Side-chain preferences of a minibinder against allene oxide cyclase

The surface of allene oxide cyclase covered by this binder is a stretch of β-strands bordered by loops, where hydrophobic side chains lie among threonines and arginines. The binder is a helical protein of 80 residues that meets it with helices 1 and 3.

Target sequence: MRKTLLAVTAGLGLGLIGGSATLGSTELTKPGTIRLTTRGLAEQFVDRAGPGRGAGDMIVIRELLYNKAITRKAIGHAELVCTYTGEFSRQCNGTFSLPRGKIVVAGALVYRQFYVLAVVGGTGLYDNVRGSLTVTLLERSPRRDLVFFRLIV

Starting binder sequence: MHFDIDKEAGKVFKLLKKVRKNPTKKVADEVLKILDKKFKKFTKLAEKAQKAGDQQVEKDVRLYLDIVESLMWVIEESNQ

All structures and outcomes here are computed, not measured, and are judged at the modelled interface. Each variant is made from, and compared with, the best design so far, termed the incumbent.

The first variant combines D66G and E77L in helix 3. Binder D66 rests on target F148 and forms a salt bridge with R150, while binder E77 grazes target K68 and A69. Predicted binding is reduced, and no reliable pose emerges. Losing the salt bridge and placing glycine in a helix are plausible costs, but the two substitutions cannot be separated.

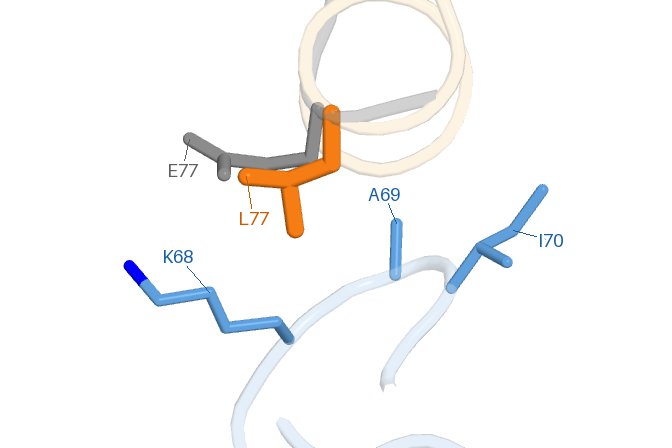
E77L near target K68, A69 and I70, overlaid on the earlier pose, with the old side chain gray, the new one orange and target residues blue. In every panel, a dashed line is a polar contact in that particular model; the text counts only contacts that most of the models share.

L71I alters a helix 3 leucine that lies against target L146. Predicted binding is unchanged, and leucine stays. Isoleucine only brushes target T136, L138 and L146, while binder R20 gains a hydrogen bond to the L138 backbone, perhaps offsetting the looser packing.

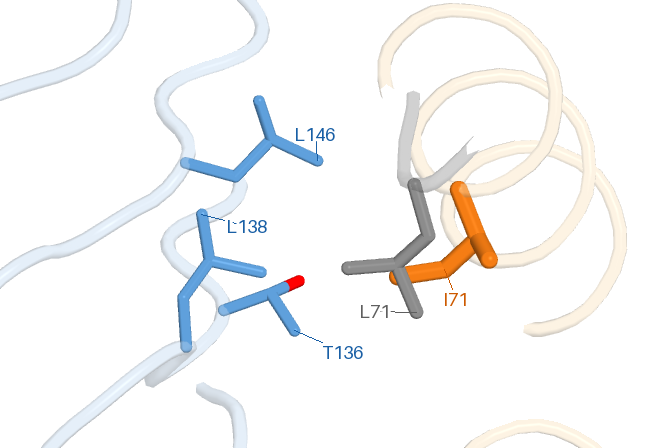
L71I beside target T136, L138 and L146.

S70W replaces a helix 3 serine that hydrogen-bonds to target R35 and touches L146. The variant is predicted to bind far more weakly and is discarded. It has no dependable pose; the indole is probably too large for the space over the strands.

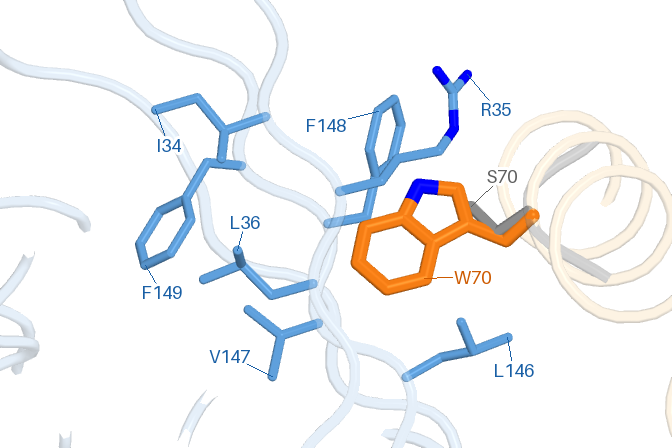
S70W overlaid on the earlier pose, near target R35, L146 and F148.

In helix 1, D6E lengthens an aspartate paired with target R112. The modelled interface is about as good as before, so the starting design remains the incumbent. Glutamate exchanges the salt bridge for contact with target Y111, suggesting that this ion pair is replaceable.

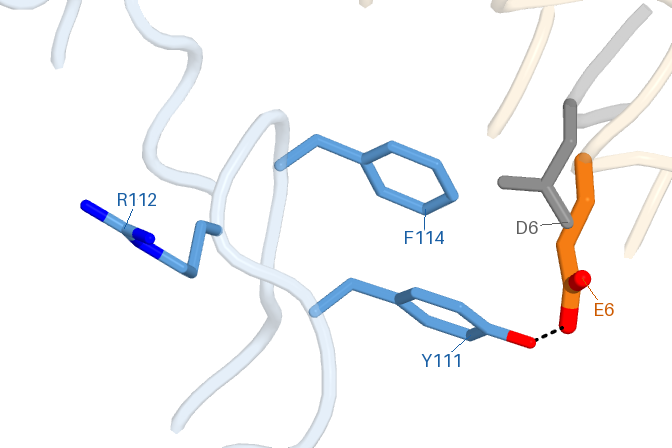
D6E with target Y111, R112 and F114.

S70I returns to the serine that meets target R35 and L146. Predicted binding improves, and this variant becomes the incumbent. Isoleucine packs against both residues and also target F148, while binder R20, D66 and E69 gain contacts. A moderately sized hydrophobic group appears to be worth more here than the hydrogen bond.

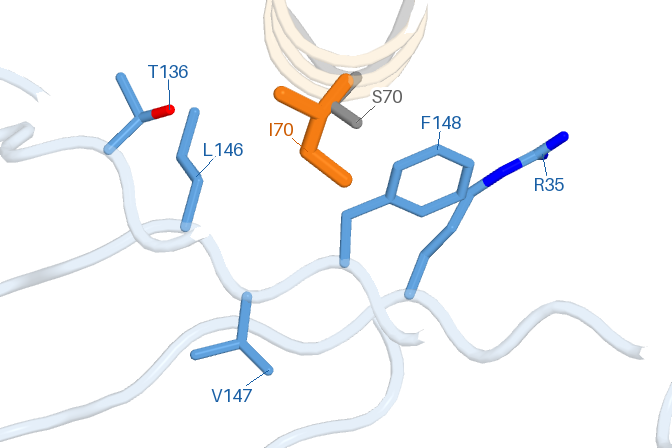
S70I among target R35, L146 and F148.

I5G and R20I alter helix 1 together. Binder I5 touches target F114, and binder R20 lies on target L138 and E139, forming a salt bridge with the latter. The result is a large predicted loss, with no trustworthy placement of the binder. Either the lost hydrophobic contact or the lost charge pair could be responsible.

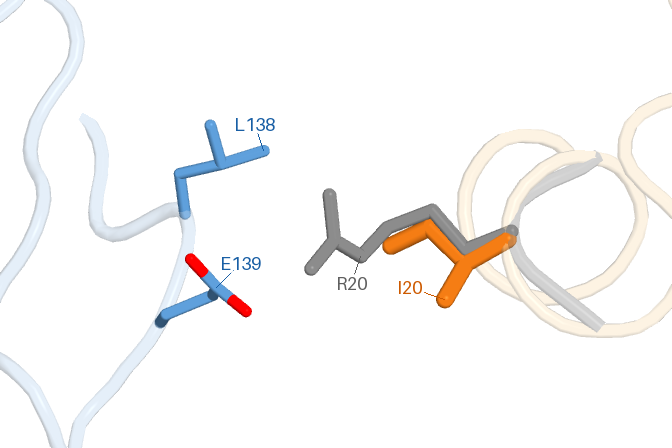
R20I overlaid on the earlier pose, beside target L138 and E139.

D66Y replaces the aspartate that contacts target F148 and pairs with R150. The modelled interface deteriorates sharply, and aspartate is retained. The pose is uncertain, but both this result and the earlier glycine variant fit a need for negative charge opposite that arginine.

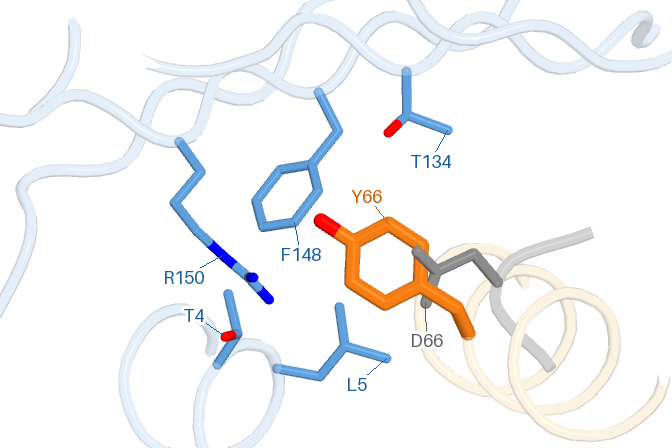
D66Y near target T134, F148 and R150.

E69D shortens a helix 3 glutamate that forms salt bridges with target R35 and R150 and touches F148. The variant is predicted to bind more tightly and is carried forward. Aspartate keeps the R35 bridge and the F148 contact, and binder I70 now reaches target V147. The shorter acid may pay less to hold its position, although the contacts alone do not explain the gain.

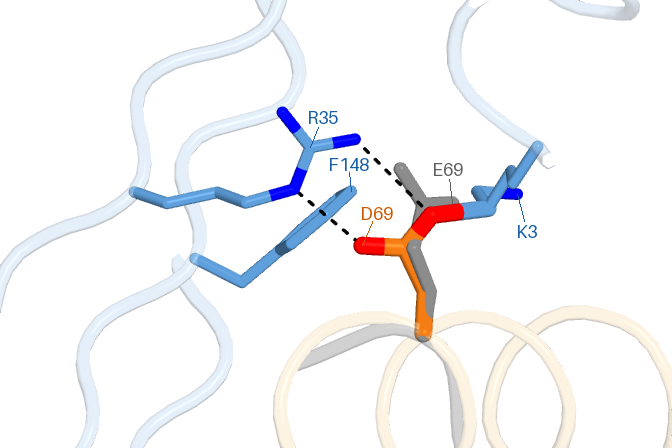
E69D near target R35 and F148, with the old binder overlaid on the new pose.

R20Y changes the arginine that rests on target L138 and pairs with E139. Predicted binding is greatly reduced, and arginine stays. No clear pose results, but since tyrosine could still offer packing, the missing positive charge is a likely cause.

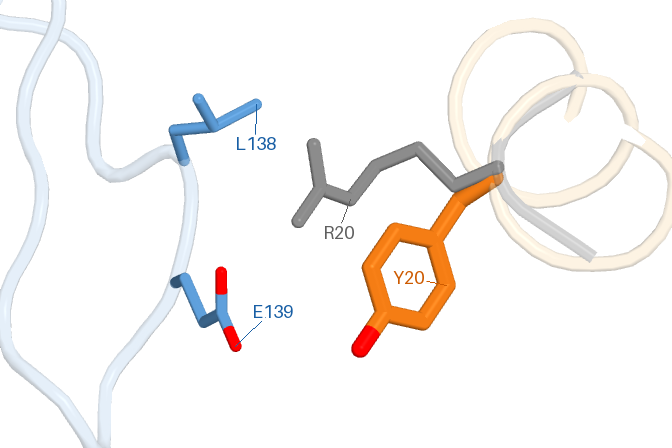
R20Y overlaid on the earlier pose, next to target L138 and E139.

L63M exchanges a helix 3 leucine seated on target F114, V116 and T134. A large predicted loss follows, leaving the incumbent in place. The binder cannot be positioned reliably; methionine is also hydrophobic, so its length and flexibility may be at fault.

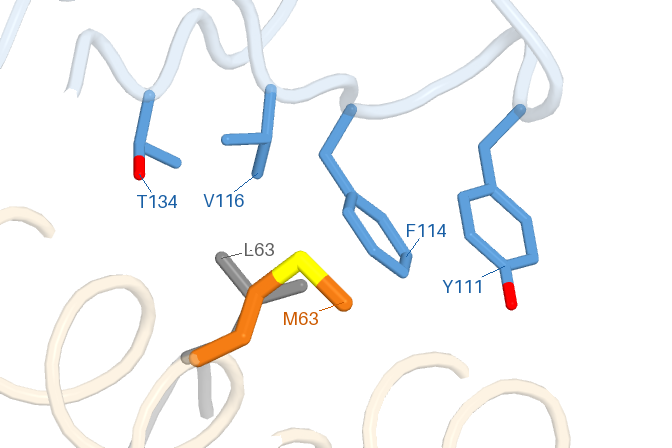
L63M with target F114, V116 and T134.

The next variant joins K40W and D69F. Binder K40, in helix 2, has no consistent target contact, whereas binder D69 pairs with target R35 and touches F148. The variant is predicted to bind much more weakly, and its pose is unresolved. Removal of the interfacial acid is the likelier explanation, though it is not isolated.

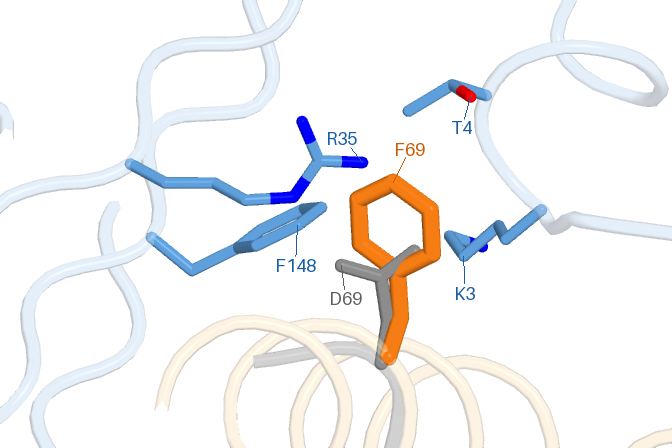
D69F overlaid on the earlier pose, near target R35 and F148.

I70A shortens the isoleucine that contacts target R35, L146, V147 and F148. Predicted binding falls steeply, and isoleucine is kept. No convincing pose is obtained. Alanine presumably supplies neither the packing of isoleucine nor the hydrogen bond of serine.

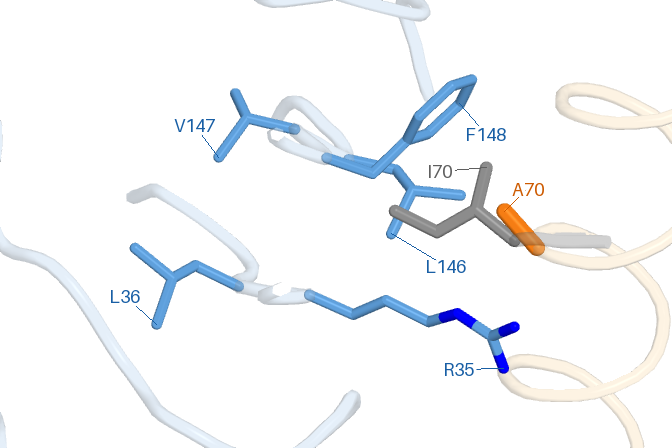
I70A among target R35, L146, V147 and F148.

L63I revisits the leucine over target F114, V116 and T134. The modelled interface improves, giving a new incumbent. Isoleucine sits against target V116, and binder I67 picks up target T134. Branching close to the backbone may let the helix settle better than either leucine or methionine allows.

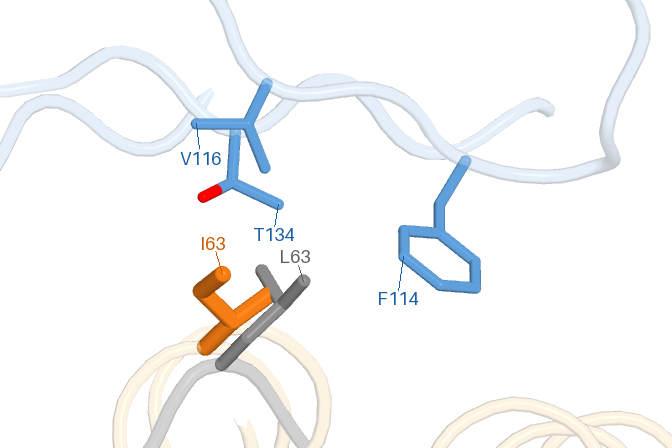
L63I beside target F114, V116 and T134.

F13I and V74Y involve both contacting helices. Binder F13 touches target Q113, F114 and T136, and binder V74 touches target L146. Together they yield a predicted gain, and both are adopted. Binder I13 keeps the Q113 and T136 contacts, Y74 spans target A69, L138 and L146, and binder R20 adds packing against target E139. The broader reach of tyrosine may help, but neither substitution can be credited alone.

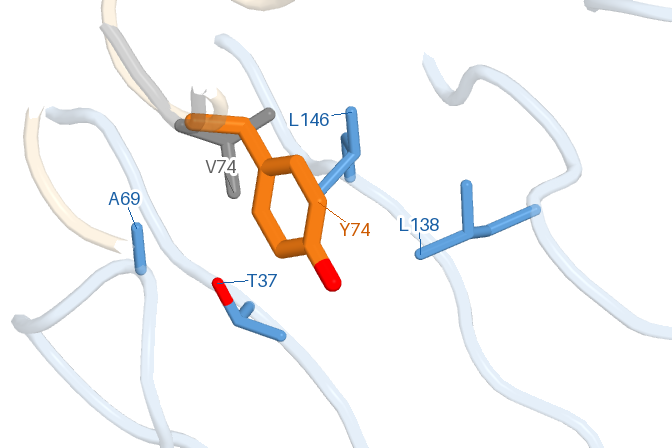
V74Y near target A69, L138 and L146, with the old binder overlaid on the new pose.

E76R reverses the charge of a helix 3 residue without a persistent target contact. Predicted binding holds level, and the substitution is not adopted. Arginine likewise finds no steady partner, which probably explains the indifference, although binder W73 loses contact with target A69.

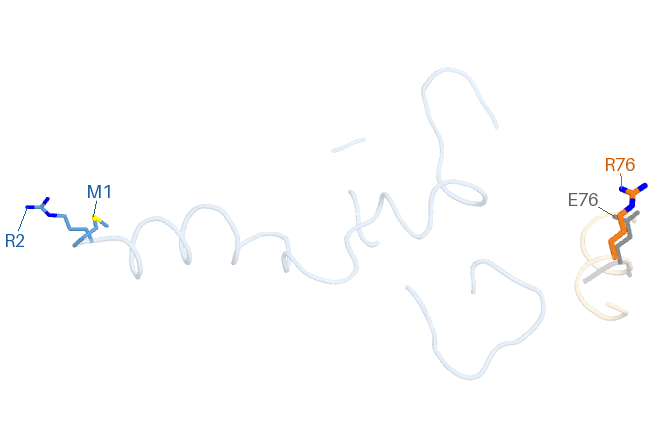
E76R with target M1 and R2.

S78Y enlarges a serine near the end of helix 3 that skims target A69 and I70. There is no appreciable predicted gain or loss, and serine stays. The tyrosine makes no lasting contact, suggesting that it lies outside the interface; binder W73 again leaves target A69.

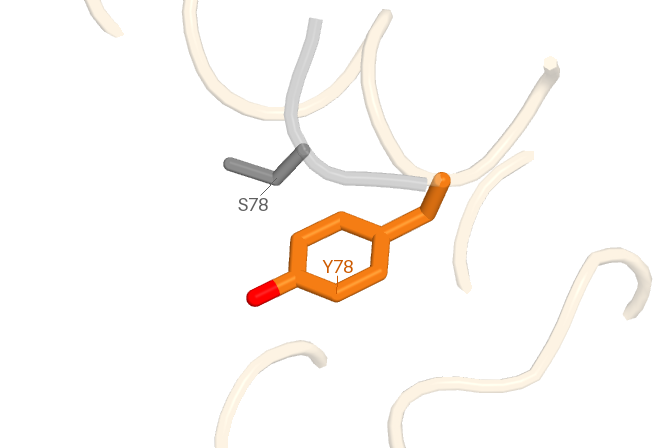
S78Y with the old binder overlaid on the new pose and no target residue near enough to draw.

D69V and I70W change neighbours in helix 3. The aspartate pairs with target R35 and touches F148, while the isoleucine contacts both of these as well as L146 and V147. The modelled interface deteriorates severely, and the pair is rejected. Valine scarcely reaches R35, tryptophan lies on target R35, L36 and L146, and the distant salt bridge between binder D6 and target R112 disappears. Lost charge and added bulk may together shift the binder.

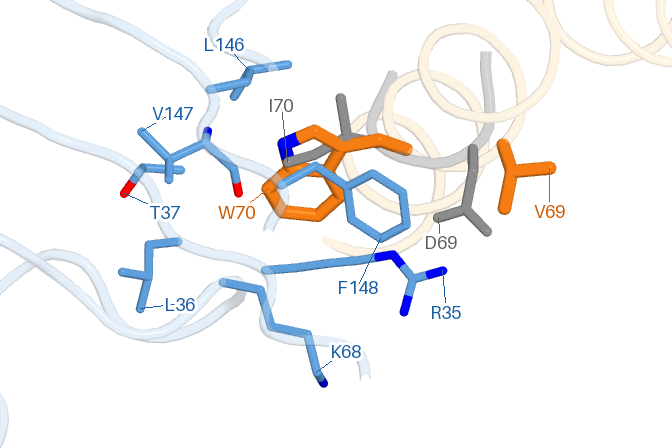
I70W and D69V near target R35, L36, L146 and F148.

A9S adds a hydroxyl to a helix 1 alanine that touches target F114. Predicted binding is essentially the same, and alanine remains. Serine preserves the contact, probably because it is similarly small, though binder W73 and Y74 both lose touch with target A69.

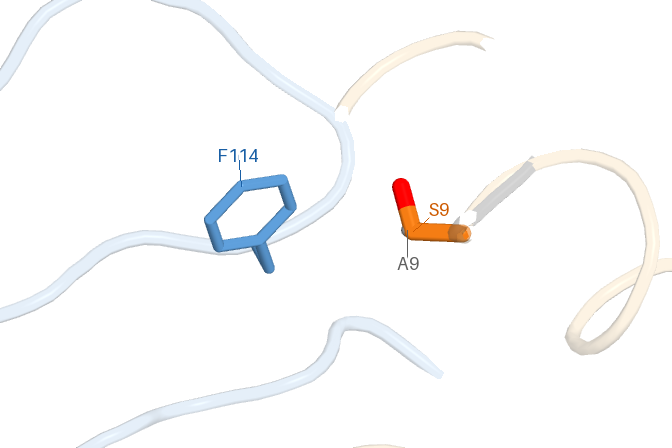
A9S beside target F114.

The best design overall therefore carries F13I, L63I, E69D, S70I and V74Y. It has a confidently modelled interface and is predicted to bind far more tightly than the starting design.

Final binder sequence: MHFDIDKEAGKVIKLLKKVRKNPTKKVADEVLKILDKKFKKFTKLAEKAQKAGDQQVEKDVRIYLDIVDILMWYIEESNQ

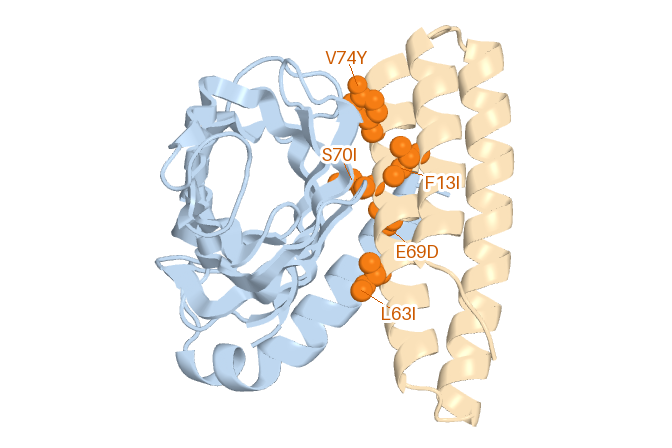
The final complex, with the target pale blue, the binder pale orange and side chains that differ from the start as orange spheres.

The predictions favor a hydrophobic core laid along the target's strands by helix 3. Isoleucine is the preferred residue among those tried at binder position 70, over target R35 and L146 to F148, and at position 63, over target F114 and V116, with binder I67 between them. Binder W73 and Y74 extend the contact to the target loop around A69. On helix 1, I5, a small residue at position 9, I13 and L16 cover target F114, Q113, T136 and L138, although their individual contributions are less well established.

Around this core, the predictions favor complementary charges: aspartates at binder positions 66 and 69 facing target R150 and R35, respectively, and arginine at position 20 facing target E139. Binder positions 6, 9, 71, 76 and 78 tolerate the substitutions tried without predicted benefit. The changes to avoid are replacing those three charged residues with uncharged ones, placing methionine at position 63, and making position 70 as small as alanine or as large as tryptophan.